# Mutating a minibinder against a phage tail assembly chaperone

The target is a phage tail assembly chaperone, or possibly one domain of it.

Target sequence: MAKFKLIQKPTFKAPVMIGRAGYDAEKVVFEFKYLDRTALADLYTNWNERHEDLSKQIGEMDLKAFTAAQIDLQADQLLAVVVGWDIEEKFTPENVRILVNSISSAPKAVLDAYAEAFNEARQGNS

Starting minibinder: MARRDDDDDDDDERRIQQQLLRLAAAAREEIENAKKNGDPGENVYRSIYDAFKKKMRKLNKDRGAPEFVDELLNLLRPMLARALRRRRRR

Here is the predicted structure of the unmutated complex.
Amino acid sequence: MAKFKLIQKPTFKAPVMIGRAGYDAEKVVFEFKYLDRTALADLYTNWNERHEDLSKQIGEMDLKAFTAAQIDLQADQLLAVVVGWDIEEKFTPENVRILVNSISSAPKAVLDAYAEAFNEARQGNS
Amino acid sequence: MARRDDDDDDDDERRIQQQLLRLAAAAREEIENAKKNGDPGENVYRSIYDAFKKKMRKLNKDRGAPEFVDELLNLLRPMLARALRRRRRR
């Protein structure tokens, strides 16, 4: 098995600090999908389109409807880049939705950790 | 021990979130109306977005829903970015 591979499809793990109301932040290890620059650009384009579609609807939504749509969008974002986690519950779309619904800081924390992993690789401190 | 789901803080947070959602909808309408009124300068779109951003952060200042504010900003950012790019071509 080669020490370094040019074409890469593996995953990588990174810690994410997840905070809950009334608790200290906890370190949770997530397993992330490596996406190349083209795949990331496609993904971000898709997310922007979904954000724009939702924005067209917010004037007709109450808070409950908006919250449900936001949870769905954020769960889809996590499912696009996460392939596993060190959480007692199994990694499934339903449990990702529960995470997003239960811990409002989690989606940003997870996506920020994902983005930071690419910044560290670019700086050569991997 | 009883939960605090019906606490005054929880009710205030939901009220603030409803107000933030309405502010986002109003900002979106302002951008759409400015587009309908012809050629508003780049400063018009930027002013609308900056005023919206300032109002939202002020309203949410002490309530601890920064994620909700960021999500609403993310909804409107693509509209503003498109408008600004077109203006830079003039």

All the structures and effects described here are computed predictions, and none has been confirmed by experiment.

1. R63→E + P78→G + A81→N is expected to reduce affinity relative to the starting design, our first template. Binder residue R63 sits in a loop, P78 and A81 sit in helix 3, and none has a steady contact with the target. The variant has no reliable predicted binding mode, a result the old contacts cannot explain.

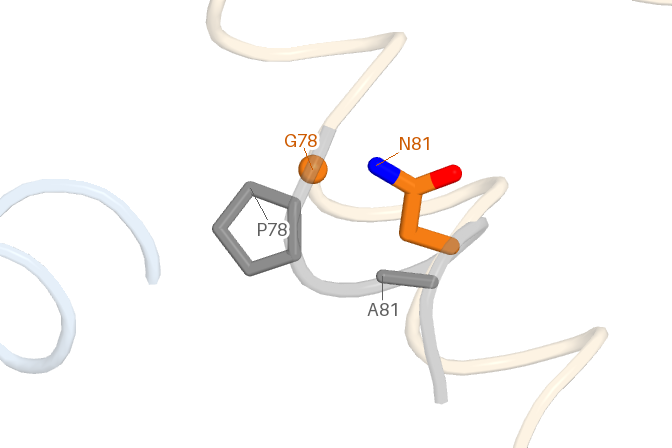
P78→G and A81→N, with old side chains in gray and new ones in orange; target residues, blue in these close-ups, are too distant to appear. In every panel, a dashed line is a polar contact in that particular model; the text goes by what most predictions agree on, which may be fewer bonds.

2. The calculation disfavors R57→E + K61→L + E71→Q. Of these binder residues, only E71, in helix 3, engages the target, resting against its Q70 and hydrogen bonding to its Q74. Glutamine keeps the shape but drops the charge, which could weaken that bond. However, the model cannot place this variant with confidence, and the other two mutations may contribute.

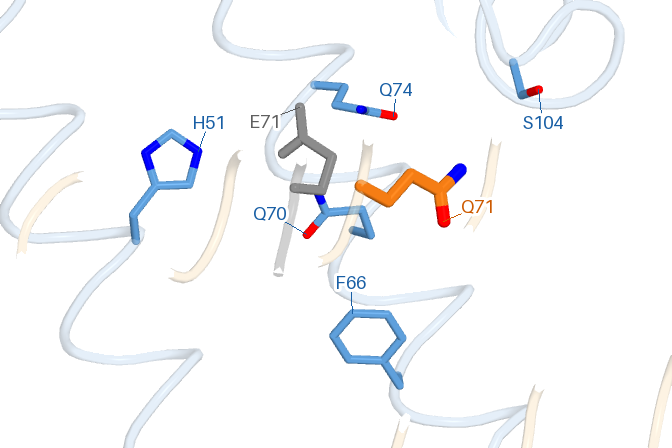
E71→Q with target residues H51, F66, Q70, Q74 and S104.

3. Q18→N + R28→E + L75→A is expected to reduce affinity sharply. In the template's helix 1, Q18 touches target L63 and R28 hydrogen bonds to the backbone of target S55. In helix 3, L75 lies against the target's H51, L54, I58 and F66. No dependable complex emerges, plausibly because one contact residue is shortened, one reverses its charge and one loses most of its hydrophobic surface.

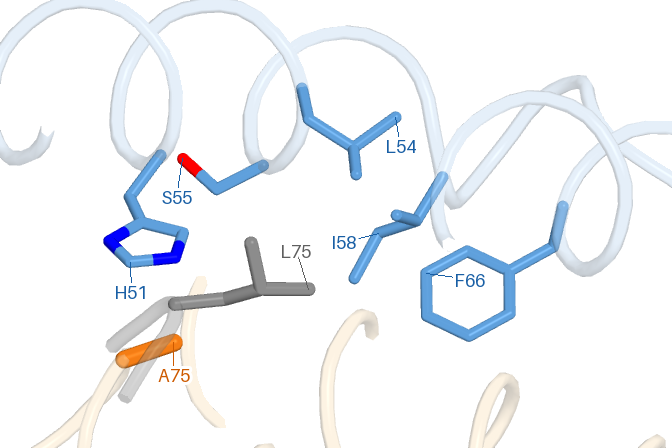
L75→A, overlaid on the template's pose, with target H51, L54, S55, I58 and F66.

4. K58→A + E71→A is disfavored by the calculation. The binder's K58, in helix 2, has no lasting contact to lose, whereas alanine at 71 cannot hydrogen bond to target Q74. That makes E71→A the likelier cause, though the variant's placement is too uncertain to check.

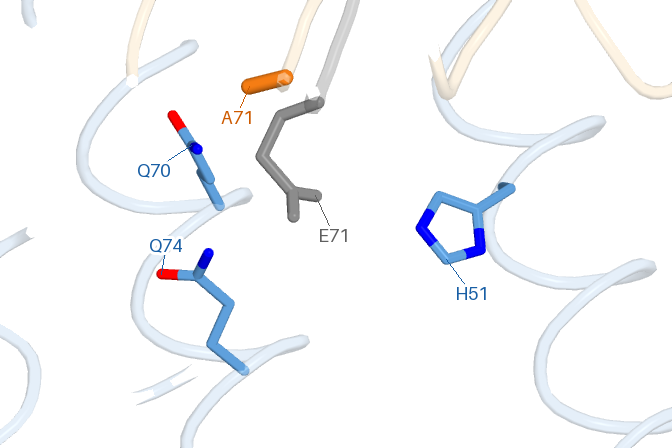
E71→A beside target H51, Q70 and Q74.

5. E42→Q + L75→V is expected to enhance affinity, and the variant becomes the template. Binder position 42, in helix 2, makes no steady contact either way. V75 keeps the target's L54 and F66, gives up H51 and I58, and picks up S55. Elsewhere, binder E71 reaches target F66, N74 meets target H51, and R82 forms a salt bridge with target E52. The shorter side chain may let helix 3 settle more snugly, although neither mutation is tested alone.

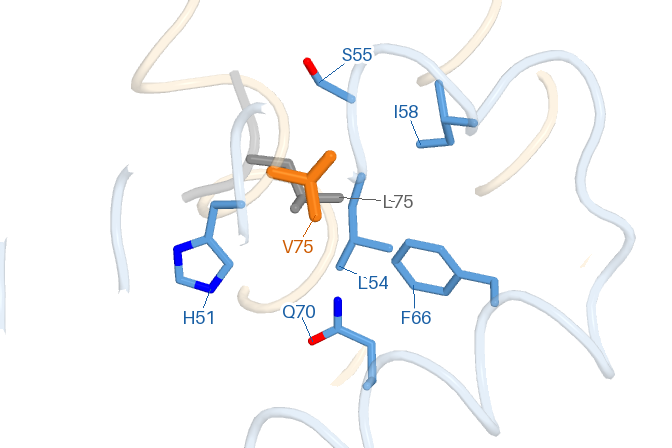
L75→V among target H51, L54, S55, I58, F66 and Q70.

6. With L21→I + V75→I, affinity is expected to fall. Binder position 21, in helix 1, stays on the target's I58 and F66 but trades D62 for L63. I75 touches the same target residues as valine, so its extra carbon finds no new partner. These modest differences do not settle the cause, but the hydrophobic patch may be sensitive to side-chain shape.

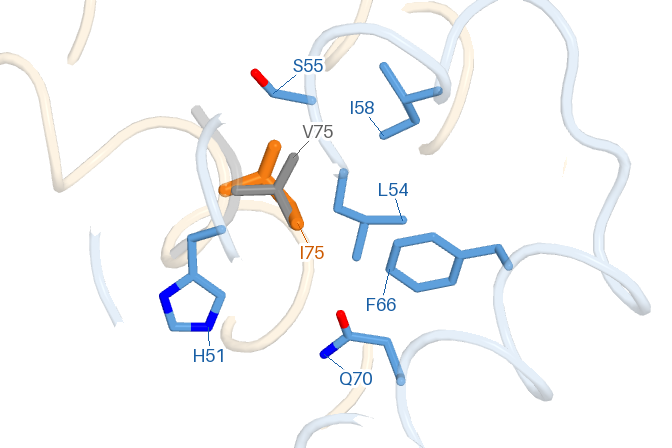
V75→I with target H51, L54, S55, I58, F66 and Q70.

7. The calculation strongly disfavors L21→Y + E71→D + L72→F. All three template residues touch the target's F66, position 21 from helix 1 and the others from helix 3. The variant cannot be placed reliably. Aromatic rings replacing both leucines could crowd F66, while the shorter aspartate may fall short of target Q74.

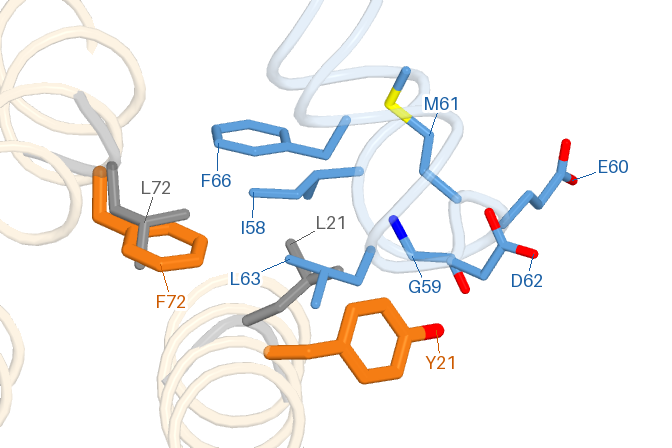
L21→Y and L72→F, superimposed on the template's pose, with target I58, G59, E60, M61, D62, L63 and F66.

8. Q18→E + P78→G + R89→A is favored by the calculation and gives us a new template. Binder E18 keeps the contact with target L63, and loop position 89 has no steady partner before or after. P78 lies against target N48 in the outgoing template, while G78 only grazes the target's H51 and E52. The salt bridge to E52 passes from binder R82 to R85, and R28 stops packing against target S55.

Removing a proline may relax helix 3. Still, P78→G also appears in the disfavored first variant, so its effect may depend on context, or the gain may come from the other mutations.

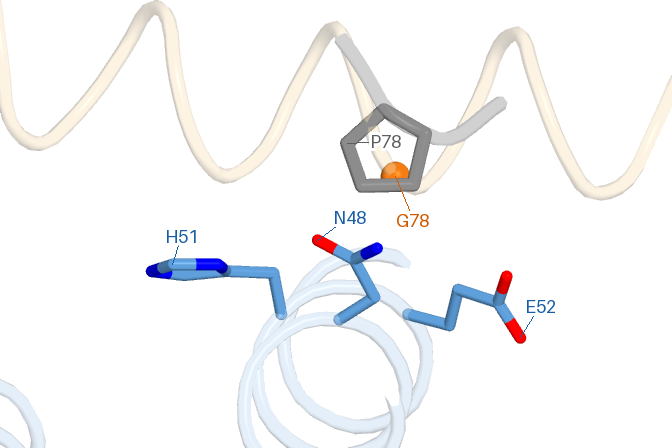
P78→G near target N48, H51 and E52.

9. A large drop in affinity is expected for R14→Q + Q17→Y + R28→K, all in helix 1. Binder position 14 still just brushes target L63, and Y17 rests on L63 as glutamine did, but E18 loses its contact there. K28 lies against the target's K56 and I58 without arginine's hydrogen bond to the S55 backbone. Binder R82 regains its salt bridge to target E52, apparently too little to compensate. The missing backbone bond and the bulkier tyrosine are both plausible causes.

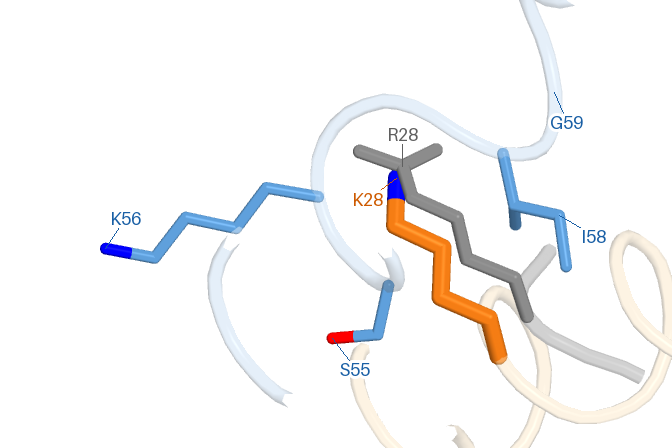
R28→K with target S55, K56, I58 and G59.

10. D7→A + E71→A is expected to lower affinity. Binder position 7, early in helix 1, has no steady contact in either form. A71 still touches the target's F66 and Q70, but the hydrogen bond to Q74 is gone. With the packing partners preserved, this suggests that the glutamate's polar tip matters, though D7→A could have an indirect effect.

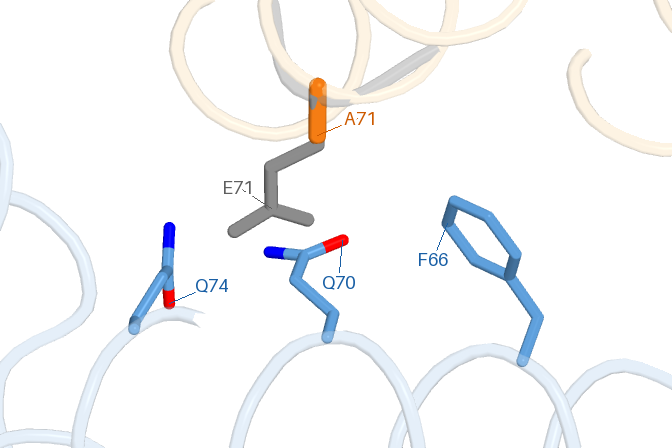
E71→A with target F66, Q70 and Q74.

11. The calculation favors D10→A + D62→G + M79→V, and all three mutations join the template. Binder positions 10, in helix 1, and 62, in a loop, have no steady target contacts. In helix 3, V79 rests against target S55 just as methionine did. These contacts do not account for the gain. Alanine may stabilize the helix, glycine may ease the loop's turn, or the compact valine may fit better.

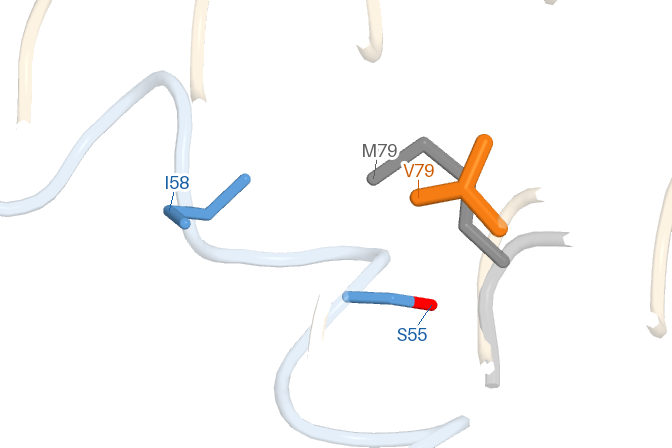
M79→V next to target S55 and I58.

12. G64→D + P66→A + E71→A is heavily disfavored by the calculation, and no credible complex is predicted. The binder again gives up the side chain that hydrogen bonds to target Q74. Its G64 and P66 have no regular target partners, but they sit where a loop enters helix 3. Replacing a glycine and a proline there could disturb how that helix is presented.

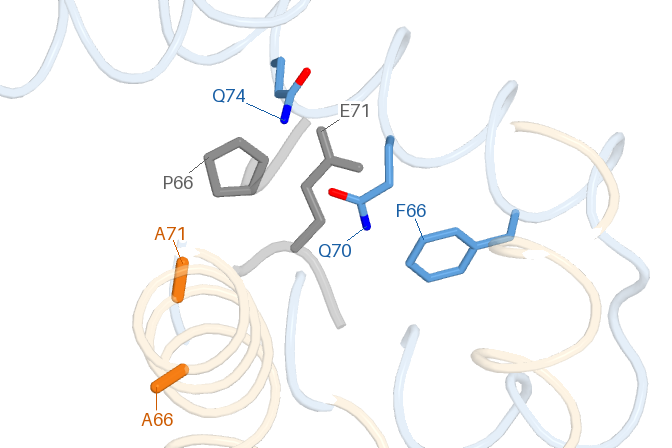
E71→A and P66→A, laid over the template's pose, with target F66, Q70 and Q74.

13. Affinity is expected to decline with E67→S + R82→K, both in helix 3. Binder E67 spans the target's S104 and S105, while serine reaches only S104. In the current template, R82 lies along target E52 and K56 and hydrogen bonds to S55, but lysine retains only E52.

The changes spread further. Binder R28 leaves the target's I58 and K56 backbone for S55, E71 loses target F66, and E32 comes close to the like-charged target E52. Both shorter side chains probably anchor the helix less well.

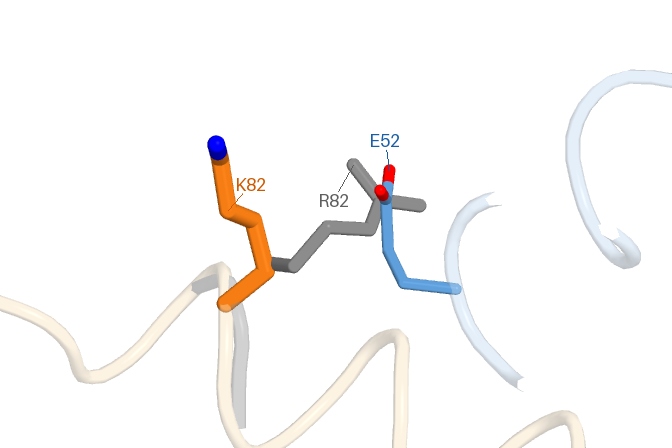
R82→K beside target E52, with the template superimposed on the variant's pose.

14. A24→I + V75→F + R86→K is expected to reduce affinity greatly. Binder A24, in helix 1, just skims target I58, and R86, in helix 3, has no steady partner. V75 by now nestles among the target's L54, S55, I58 and F66. The model finds no convincing placement for the variant, perhaps because larger side chains at 24 and 75 hold the helices away from this patch.

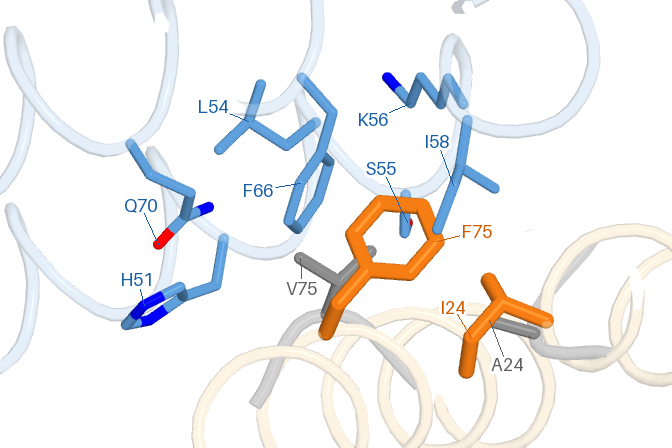
V75→F and A24→I, overlaid on the template's pose, with target H51, L54, S55, K56, I58, F66 and Q70.

15. The calculation comes out strongly against A24→K + R28→K + R86→L. The binder gains a long, charged side chain beside the target's hydrophobic I58. It also loses R28, which in this template packs against I58 and hydrogen bonds to the target's K56 backbone. Either change seems a likelier cause than the swap at 86, which has no steady contact, but the variant's binding mode is unresolved.

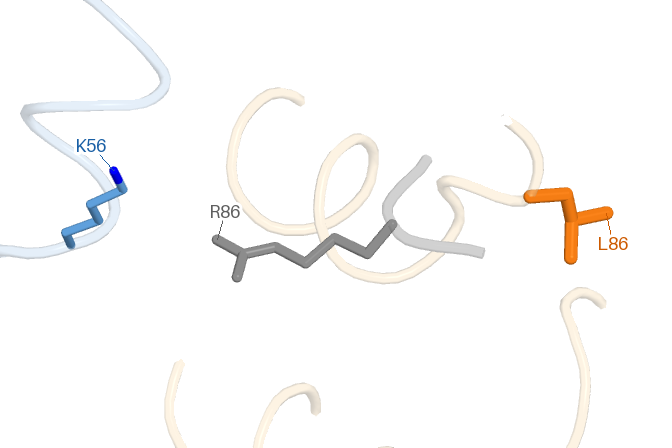
R86→L, placed on the template's pose, with target K56.

16. L21→Y + A65→S + V75→W is expected to cut affinity substantially. Binder A65, in a loop, makes only glancing contact with target S104, whereas L21 and V75 both press against the target's I58 and F66. No trustworthy complex is predicted. As in variants 7 and 14, aromatic rings may be too bulky for space that aliphatic side chains already fill.

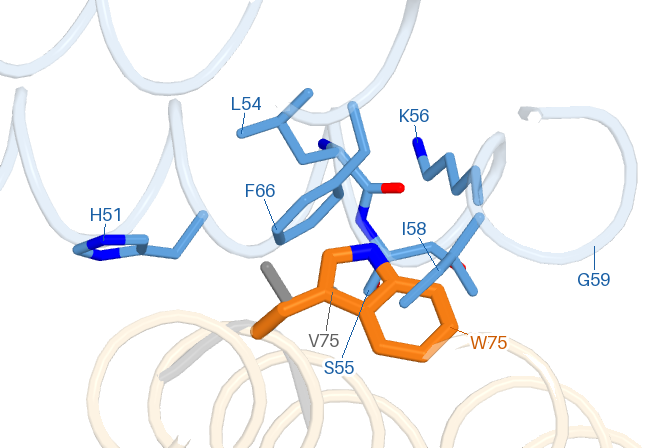
V75→W, superimposed on the template's pose, with target H51, L54, S55, K56, I58, G59 and F66.

17. D5→T + R82→K is strongly disfavored by the calculation. Binder position 5, in a loop, has no steady contact either way. K82 forms a salt bridge with target E52 but loses arginine's contact with K56 and its hydrogen bond to S55. Binder R28 gains packing on target S55 while losing its bond to the K56 backbone, and V75 loses target I58. Together with variant 13, this suggests that positive charge alone cannot replace arginine's broad hydrogen-bonding head.

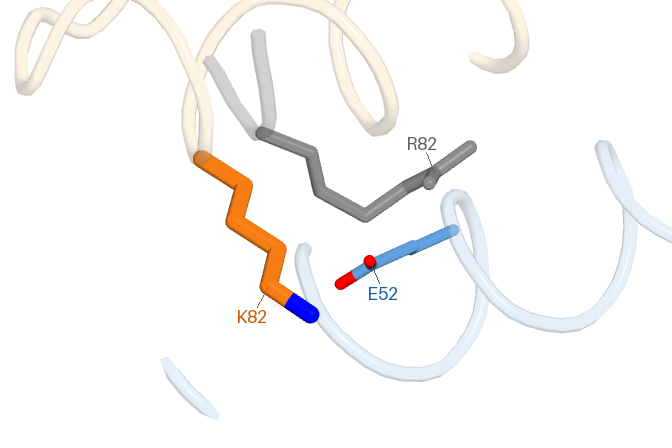
R82→K and target E52, with the template laid onto the variant's pose.

18. E67→V + R86→T is expected to weaken affinity. Binder V67 still touches the target's S104 and S105, and position 86 remains without a steady partner. Over in helix 1, R28 loses its hydrogen bond to the target's K56 backbone. Valine may suit the polar serines less well than glutamate, but the contacts do not show why that distant bond breaks.

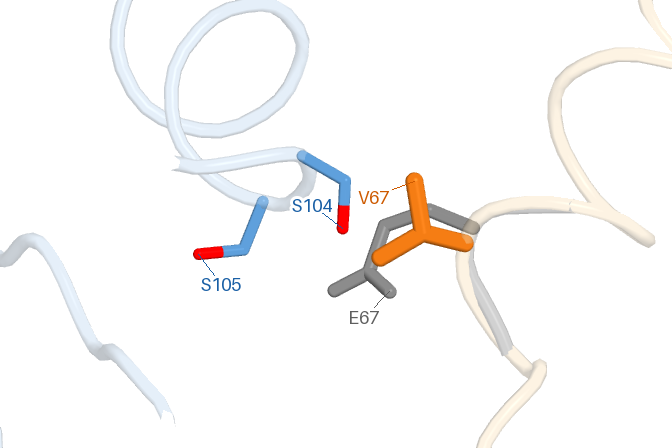
E67→V with target S104 and S105.

The best design overall is variant 11, which carries D10→A + Q18→E + E42→Q + D62→G + L75→V + P78→G + M79→V + R89→A. The calculation favors it strongly over the starting design and models its interface with confidence.

Final sequence: MARRDDDDDADDERRIQEQLLRLAAAAREEIENAKKNGDPGQNVYRSIYDAFKKKMRKLNKGRGAPEFVDELLNVLRGVLARALRRRRAR

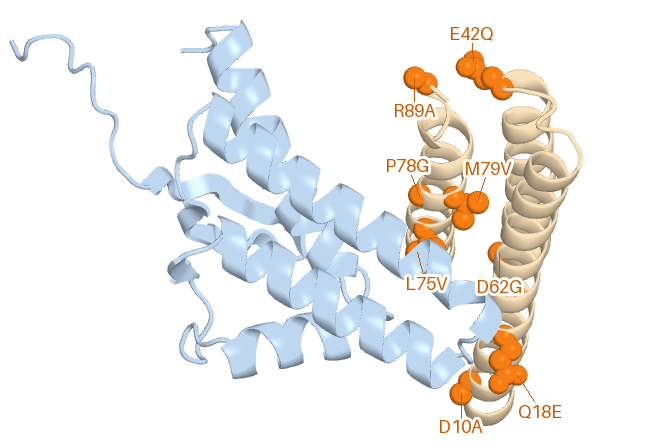
The final complex, with the target in pale blue, the binder in pale orange and the side chains that differ from the start as orange spheres.

So what does this target want? The predictions favor a binder whose helices 1 and 3 cover the target's hydrophobic L54, I58, L63 and F66. Binder L21, F68, L72 and V75 form that core, with Q17 and E18 bordering target L63. The preferred designs keep leucine at 21 and a compact valine at 75. Further along helix 3, N74 meets target H51 and V79 meets target S55.

Around the core, the predictions favor long polar side chains on the binder. These are arginine at 28 for the target backbone around S55 and K56, arginine at 82 for E52, S55 and K56, glutamate at 71 for Q74, and glutamate at 67 beside S104 and S105.

The calculation disfavors variants with aromatic rings at binder positions 21, 72 or 75, larger residues at 24, lysine at 28 or 82, or replacements for E67 or E71. Because every variant combines mutations, these preferences are inferences, best supported where they recur, as at 28, 71, 75 and 82.